Editing a minibinder against a ribosomal subunit interface protein

The target was a ribosomal subunit interface protein, or possibly one domain of it, from the DPANN group of archaea.

Target sequence: MEPIQIIGMDKIENDVDRETVNKIVNIYYEKIQRSLKNITNVTLHVKSHSKGGKAKKWDLRVKVIAPTKVFEAQESDWELARTLHRVFKNIEREIEHYFKD

Starting design, a 93-residue minibinder: MEELAEELFEEWANESERNRRFRRQMSKKAKKAAREIGKAIRAEGKGKSRAELASIIIDVAVRVFGDDDEDFYFVLENLPLLVDFAELVIRRQ

Predicted structure:
């Protein structure tokens, strides 16, 4: 299993959006790796909800697998980078809460 | 050169309430961010696709703000606007 999986990348036709996903996922992977101290798998599922010309609403789900815990979050928004930031921020909050105790 | 990037950033910032709010939230570092993005785009941006420009902007944002700073997150949320800014910088060279 690869440490980073992105499912639904084919749903992203815009080159800026594809590069944004790759860069952001890698940045957050490194942040999560530092937080958990353990090897993790990060899987991002990309979905969009729109037909034709106006706006796409992005639906992003992230699963982080650690040896003893699975962290999941989902966010939806009209801006891909904002959705990515929000969903990964939720993951970071879950990890913080896990270590709080 | 750096003055041009800052002038274009201010012009861009004044075009909408969203852009003005973006600049206001980054006021301490907005000048540095505009300079560093402009510098990187002038050095490496010519002939680059929008995707490649986005990559450059993200790398600059990590360098200038760090990957855990509110300003970095705010750049990510506004990346399409900053790619438009980068293209303006290239056209005005």
């Amino acid at each position: 299993m690869e440490p980073i999986q992105i499912i639904g990348m084919d749903k992203i036709e815009n080159d800026v959006d594809r590069e944004t996903v790759n860069k952001i996922v890698n940045i957050y992977y490194e942040k999560i790796q530092r937080s958990l101290k353990n090897i993790t798998n990060v899987t991002l599922h990309v979905k969009s909800h729109s037909k034709g010309g106006k706006a796409k609403k992005w639906d992003l789900r992230v699963k982080v697998i650690a040896p003893t815990k699975v962290f999941e979050a989902q966010e939806s928004d009209w801006e891909l980078a904002r959705t990515l930031h929000r969903v990964f921020k939720n993951i970071e909050r879950e990890i913080e809460h896990y270590f709080k105790d | 050169m750096e003055e041009l990037a800052e002038e274009l950033f201010e012009e861009w910032a004044n075009e909408s309430e969203r852009n003005r709010r973006f600049r206001r939230q980054m006021s301490k570092k907005a000048k540095k961010a505009a300079r560093e993005i402009g510098k990187a785009i002038r050095a490496e941006g010519k002939g680059k696709s929008r995707a490649e420009l986005a990559s450059i902007i993200i790398d600059v944002a990590v360098r200038v703000f760090g990957d855990d700073d509110e300003d970095f997150y705010f750049v990510l949320e506004n990346l399409p606007l900053l790619v438009d800014f980068a293209e303006l910088v290239i056209r005005r060279q």

The site was almost entirely helical. One stretch of the target presented hydrophobic Val16, Ile24 and Ile27 among charged neighbours, running from acidic Asp15, Asp17 and Glu19 to basic Lys23, Lys31 and Arg34. Another contributed Ala81, Arg82, His85, Lys89 and Glu92. The binder faced the site mainly with its fourth and fifth helices.

All structures and outcomes here were computed, and none was checked by experiment. Each trial edited the best binder so far, called the parent sequence, and was compared with it.

Trial 1. Glycine went in place of Asp59, which had formed a salt bridge with target Lys23, and aspartate in place of Glu77, which had hydrogen-bonded to target His85. Predicted binding was greatly reduced, and the binder could not be placed reliably. Glycine removed a charge and may have loosened the fourth helix, while aspartate shortened the reach toward the histidine. Either edit could have been responsible.

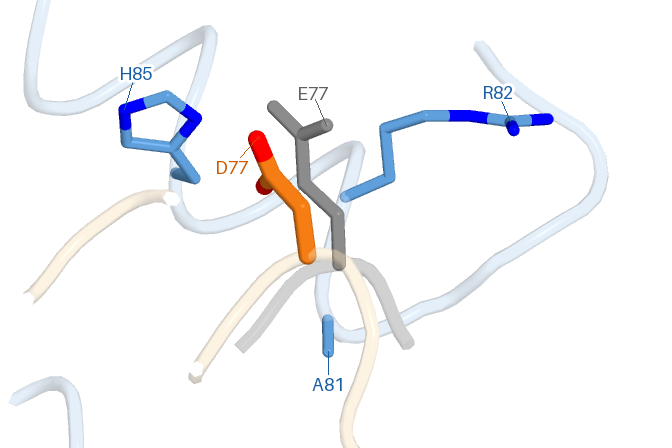
Aspartate in place of Glu77, overlaid on the parent's pose near target Ala81, Arg82 and His85, with the old side chain gray, the new one orange and target residues blue. Dashes in these pictures mark polar contacts in a single prediction; the text counts only contacts that most of the models share.

Trial 2. The edit was asparagine in place of Ser55, a fourth-helix residue that lay against target Glu19 and hydrogen-bonded to it. The variant came out far behind in the prediction, with no dependable binding arrangement. Asparagine can also donate hydrogen bonds, so its extra bulk or different geometry was the likelier problem.

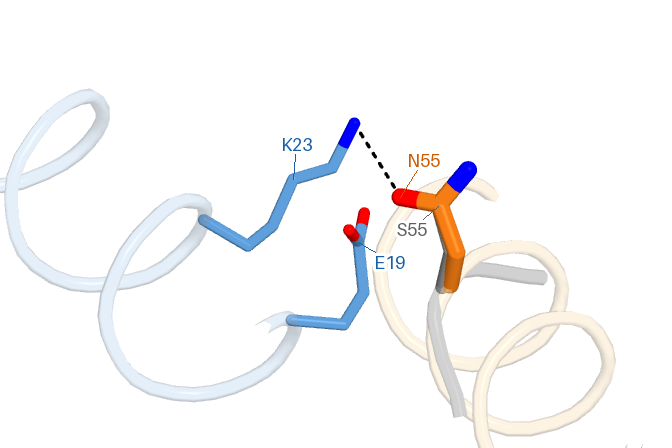
Asparagine in place of Ser55, with target Glu19 and Lys23.

Trial 3. Tryptophan was put in place of Asp59, the partner of target Lys23, and leucine in place of Phe72, which rested on target Ile27. Predicted binding fell sharply, and the pose became uncertain. Trading a charge pair for a bulky ring was one plausible cause, and shrinking the hydrophobic side chain at position 72 was another.

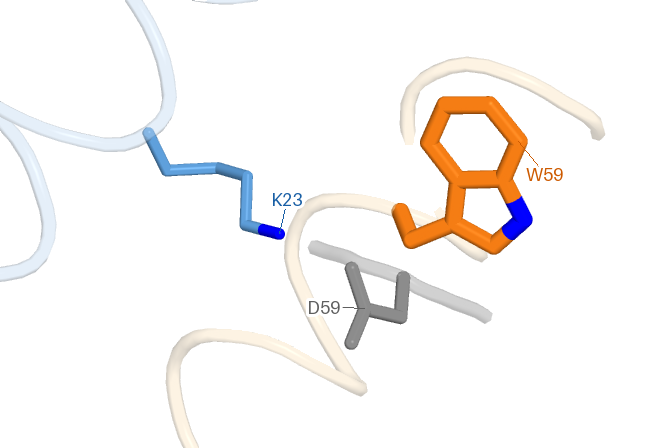
Tryptophan in place of Asp59, with target Lys23.

Trial 4. Methionine in place of Phe72 changed only the fifth helix's contact with target Ile27. Predicted binding was reduced, and no trustworthy pose emerged. Hydrophobicity alone was apparently not enough here, and a rigid ring may have fitted the isoleucine better than a flexible chain.

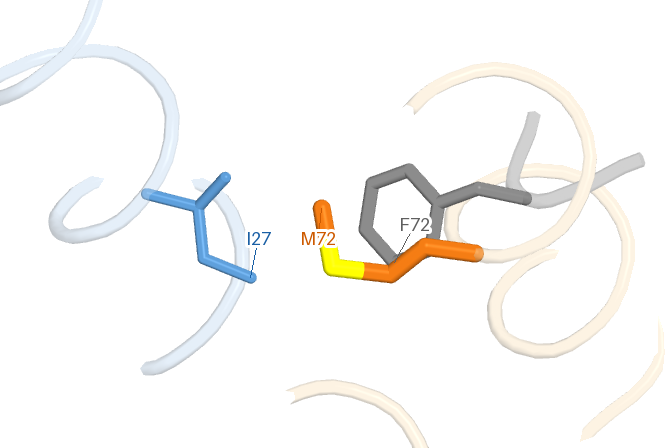
Methionine in place of Phe72, with target Ile27.

Trial 5. Leucine went in place of the binder's Lys31, in the third helix, and methionine in place of Val75, in the fifth. Neither old residue had touched the target consistently. The variant came out ahead in the prediction and became the parent sequence. The new side chains made no lasting contact either, but the pose shifted: binder Asp67 met target Ile27, binder Asp68 formed a salt bridge with target Lys89, and binder Tyr73 hydrogen-bonded to target Tyr28. The benefit was presumably indirect, perhaps through the packing of the binder's own helices.

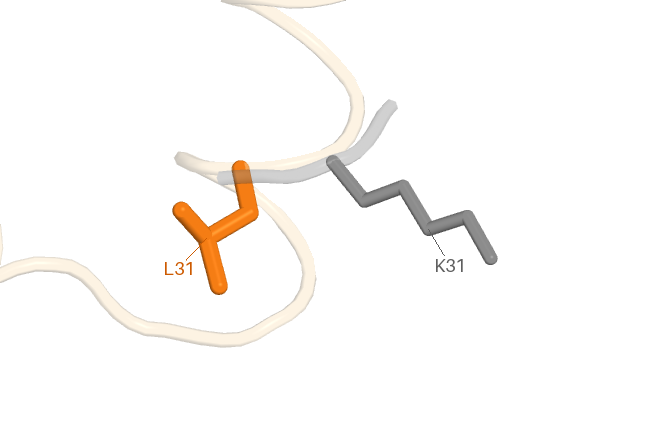
Leucine in place of binder Lys31, with the old binder overlaid on the new pose and no target residue near enough to draw.

Trial 6. Glutamate went in place of Lys32 and histidine in place of Pro80, both at positions without persistent target contact. Predicted binding was improved, and both edits were carried forward. Glu32 stayed out of the interface, whereas His80 settled against target Val16 and hydrogen-bonded to target Asp17. Those contacts, with the removal of a proline from the fifth helix, offered the readiest explanation, although the edits were not separated.

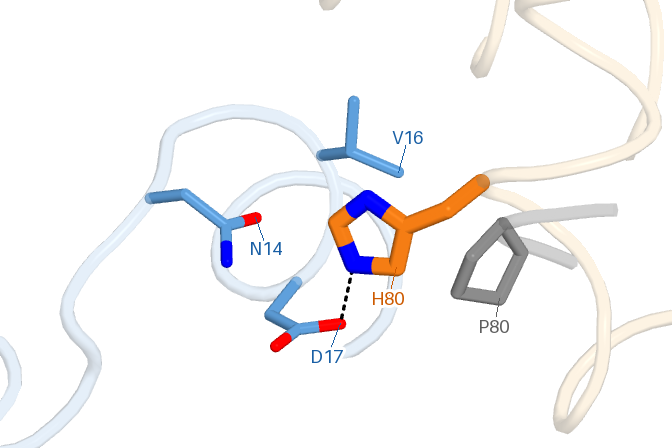
Histidine in place of Pro80, with target Asn14, Val16 and Asp17.

Trial 7. This trial combined serine in place of Asp59, still paired with target Lys23, with phenylalanine in place of Leu76, which sat against target Ile24. The prediction put it far behind, without a reliable pose. Serine could not supply the salt bridge, and phenylalanine may have been too large for the leucine's space.

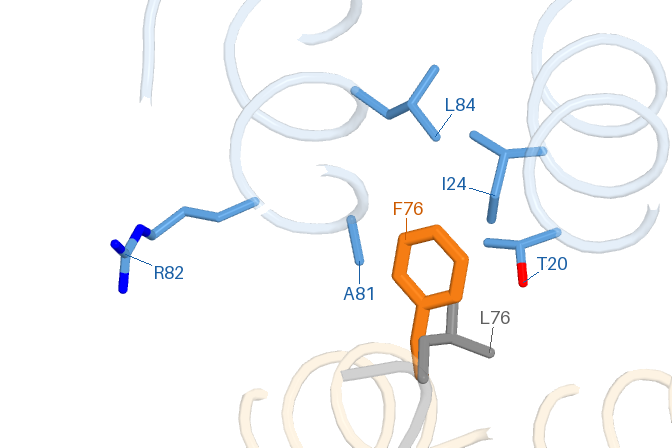
Phenylalanine in place of Leu76, overlaid on the parent's pose near target Thr20, Ile24, Ala81, Arg82 and Leu84.

Trial 8. Lysine went in place of Glu77, which by now lay against the like-charged target Glu79, and isoleucine in place of binder Leu79, which touched target Val16. Predicted binding improved, making this the parent sequence. Lys77 only grazed target Ala81, and Ile79 kept the valine contact. Elsewhere, binder Ile58 reached target Thr20, and binder Asp69 took over the salt bridge to target Lys89 from Asp68, which no longer sat close to target Glu92. Relief of repulsion between acidic groups probably contributed.

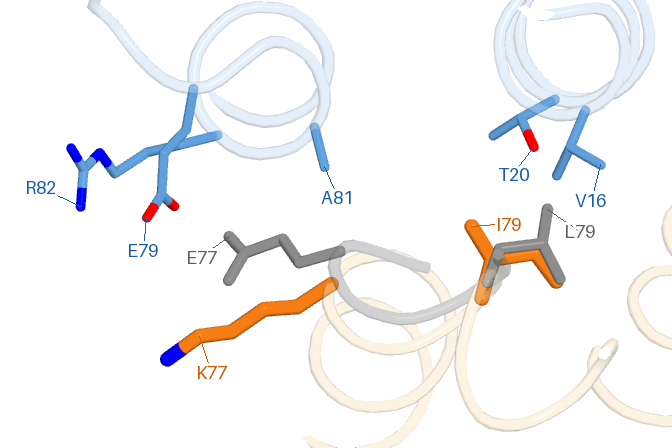
Lysine in place of Glu77 and isoleucine in place of Leu79, with target Val16, Thr20, Glu79, Ala81 and Arg82.

Trial 9. The fourth helix received asparagine in place of Ala54, which just brushed target Val16, and methionine in place of Ile58, which lay against target Thr20 and Lys23. Predicted binding was greatly reduced. Yet Asn54 touched target Val16 and Glu19 and hydrogen-bonded to the valine's backbone and to target Thr20. Met58 contacted target Lys23 and Ile24, while binder Ser55 lost its hydrogen bond and packing with that lysine. The new side chains may have disturbed a close fit, but the contacts did not explain so large a loss.

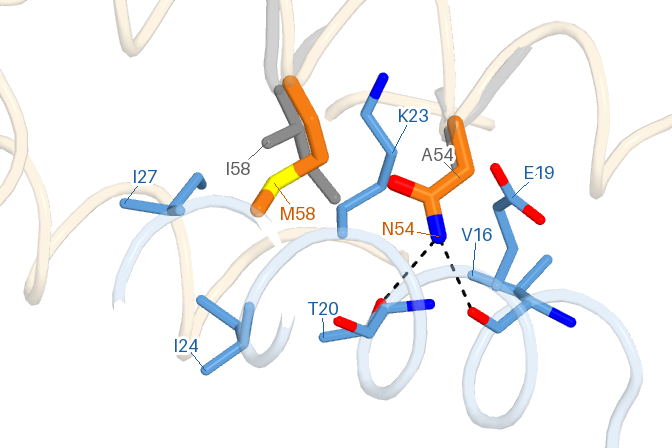
Methionine in place of Ile58 and asparagine in place of Ala54, with target Val16, Glu19, Thr20, Lys23, Ile24 and Ile27.

Trial 10. Lysine was put in place of Val62, which touched target Ile27, and glutamine in place of His80, which engaged target Val16 and Asp17. This variant came out behind in the prediction. Lys62 kept the isoleucine contact and added a salt bridge to target Glu30, while Gln80 kept both of the histidine's partners and hydrogen-bonded to target Asn14 as well. Binder Asp67 and Phe72 gained contacts with target Arg34 and Ile27, respectively. These apparent gains left the result unexplained.

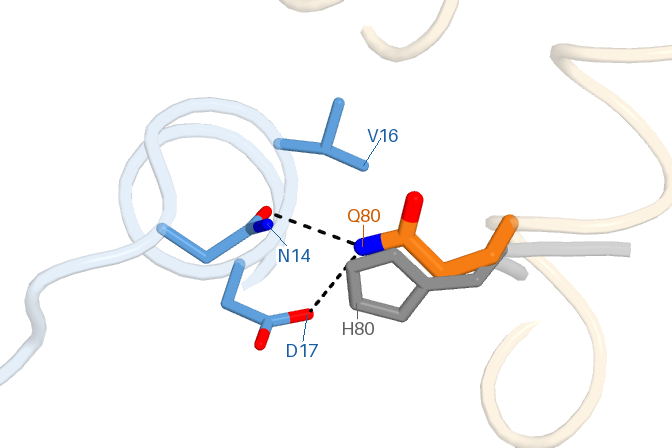
Glutamine in place of His80, with target Asn14, Val16 and Asp17.

Trial 11. The edits were glutamate in place of Ala51, which rested on target Asp15, and leucine in place of Ile58, the neighbour of target Thr20 and Lys23. Predicted binding was reduced, and the binder adopted a different pose. Leu58 now lay against target Ile27, Tyr28 and Lys31, with Glu51 near the like-charged target Glu30. An acid facing target Asp15 may have disfavored the earlier arrangement, though the leucine could also have contributed.

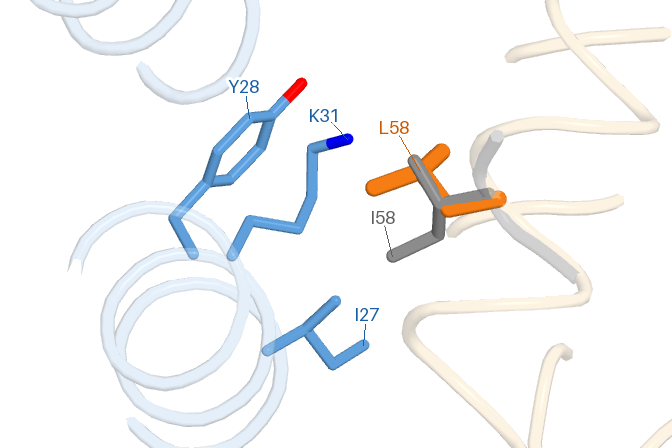
Leucine in place of Ile58, with the old binder overlaid on the new pose near target Ile27, Tyr28 and Lys31.

Trial 12. Glutamine went in place of Met1, which had no regular target contact, and tyrosine in place of His80, the partner of target Val16 and Asp17. Predicted binding was essentially unchanged, and the parent sequence was retained. Gln1 remained uninvolved. Tyr80 lay against target Asn14, Val16 and Asp17 and kept the hydrogen bond to the aspartate, suggesting that another polar aromatic ring could do the histidine's job.

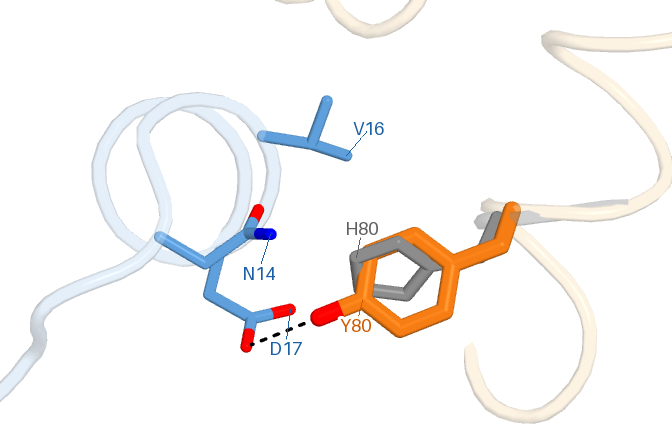
Tyrosine in place of His80, with target Asn14, Val16 and Asp17.

Trial 13. Arginine in place of Lys29 and leucine in place of Phe65 altered positions with no sustained target contact. The prediction put the variant about level, and neither edit was kept. The new residues likewise stayed off the target. Binder Asp67 touched target Ile27, and the salt bridge to target Lys89 passed from binder Asp69 back to Asp68, apparently at little net cost.

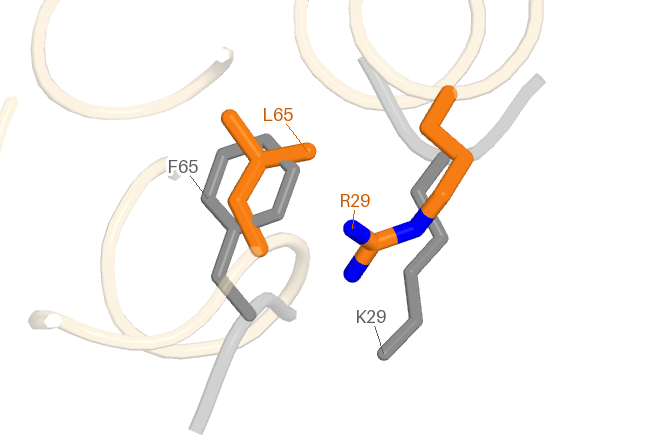
Arginine in place of Lys29 and leucine in place of Phe65, with no target residue near enough to draw.

Trial 14. Lysine in place of Val62, beside target Ile27, was now tried alone. It came out ahead in the prediction and entered the parent sequence. Lys62 still lay against the isoleucine, presumably through its hydrocarbon stem, but formed no salt bridge. The benefit may have come from adjustments elsewhere: binder Asp69 paired with target Lys31, binder Glu70 hydrogen-bonded to target His85, and binder Phe72 met target Ile27. Since trial 10 had the same parent sequence, this pointed to Gln80 as the cause of that earlier loss.

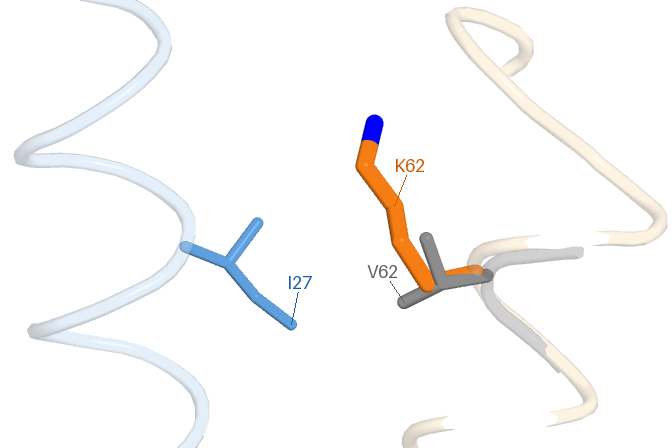
Lysine in place of Val62, with target Ile27.

Trial 15. Lysine went in place of Asp59, the salt-bridge partner of target Lys23, and aspartate in place of His80, which contacted target Val16 and Asp17. A large reduction in predicted binding followed. Neither new residue held a target contact, and binder Glu70 lost its bond to target His85. Each edit set a charge opposite a like one, so repulsion was plausible at both positions.

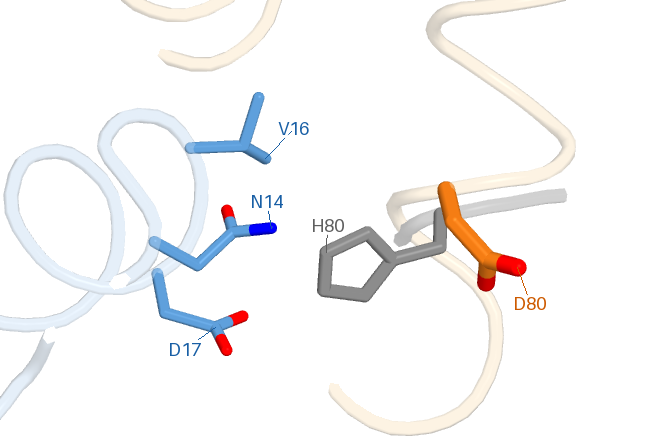
Aspartate in place of His80, with target Asn14, Val16 and Asp17.

Trial 16. Aspartate in place of Glu70, which hydrogen-bonded to target His85, accompanied glutamine in place of His80, beside target Val16 and Asp17. Predicted binding was reduced. Asp70 lost contact, probably for lack of reach, while Gln80 made the same contacts as in trial 10. Binder Asp69 lost its salt bridges to target Lys31 and Lys89, although binder Asp68 picked up the former. With glutamine already suspect, the cost of the shorter acid remained unclear.

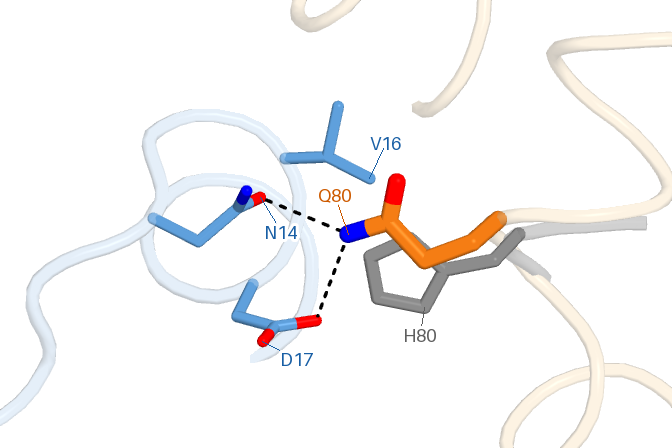
Glutamine in place of His80, beside target Asn14, Val16 and Asp17.

Trial 17. Tyrosine went in place of Phe65, which lacked a stable target contact, and asparagine in place of His80, still engaging target Val16 and Asp17. The variant came out behind in the prediction. Tyr65 stayed off the target, and Asn80 touched the valine and hydrogen-bonded to target Asn14 and Asp17. Binder Asp69 again lost its salt bridges, as binder Asp67 and Asp68 paired with target Lys31. An amide seemed a poor substitute for a ring at position 80, though an effect of Tyr65 could not be excluded.

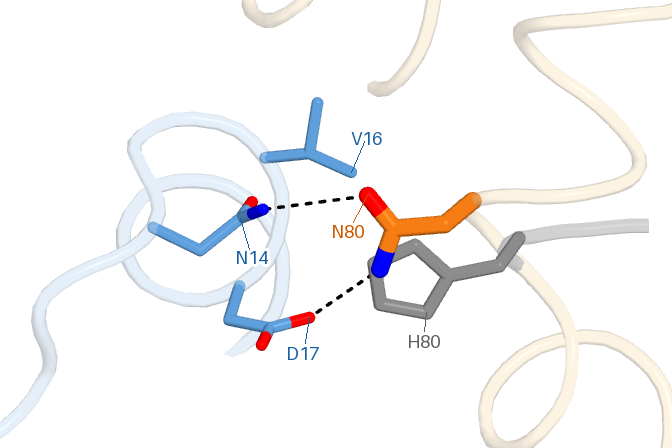
Asparagine in place of His80, with target Asn14, Val16 and Asp17.

The best design overall came from trial 14 and stood far ahead of the start in the prediction. It had acquired Leu31, Glu32, Lys62, Met75, Lys77, Ile79 and His80.

Final sequence: MEELAEELFEEWANESERNRRFRRQMSKKALEAAREIGKAIRAEGKGKSRAELASIIIDVAKRVFGDDDEDFYFMLKNIHLLVDFAELVIRRQ

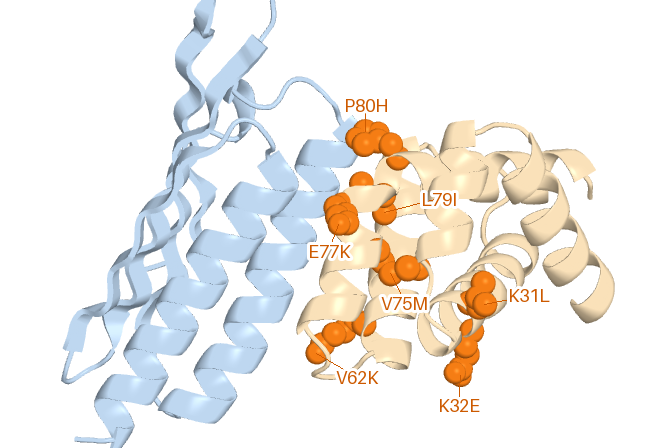
The whole final complex, with the target pale blue, the binder pale orange and side chains that differ from the start as orange spheres.

The predictions favored a binder that covered the target's hydrophobic strip and matched the charges around it. In the confidently modelled final interface, binder Phe72 covered target Ile24 and Ile27, joined by Leu76 on the former and Lys62 on the latter. Binder Ile79 met target Val16, and binder Tyr73 lay across target Ala81, Arg82 and His85. Position 80 fared best with an aromatic hydrogen-bond donor, histidine or tyrosine, facing target Val16 and Asp17.

Along the binder's fourth helix, the favored pattern was small residues at 51, 54 and 55, isoleucine at 58, and aspartate at 59 opposite target Lys23. Every variant lacking that aspartate fell far behind in the prediction, though each carried a second edit. Acidic binder residues at 67, 69 and 70 met target Arg34, Lys31, Lys89 and His85, whereas position 77, near target Glu79, appeared better without an acid.

The predictions argued most directly against asparagine at binder position 55, methionine at 72 and glutamine at 80. Paired edits also cautioned against facing like charges and against extra bulk at 54 or 76. Added hydrogen bonds alone did not reliably signal better predicted binding.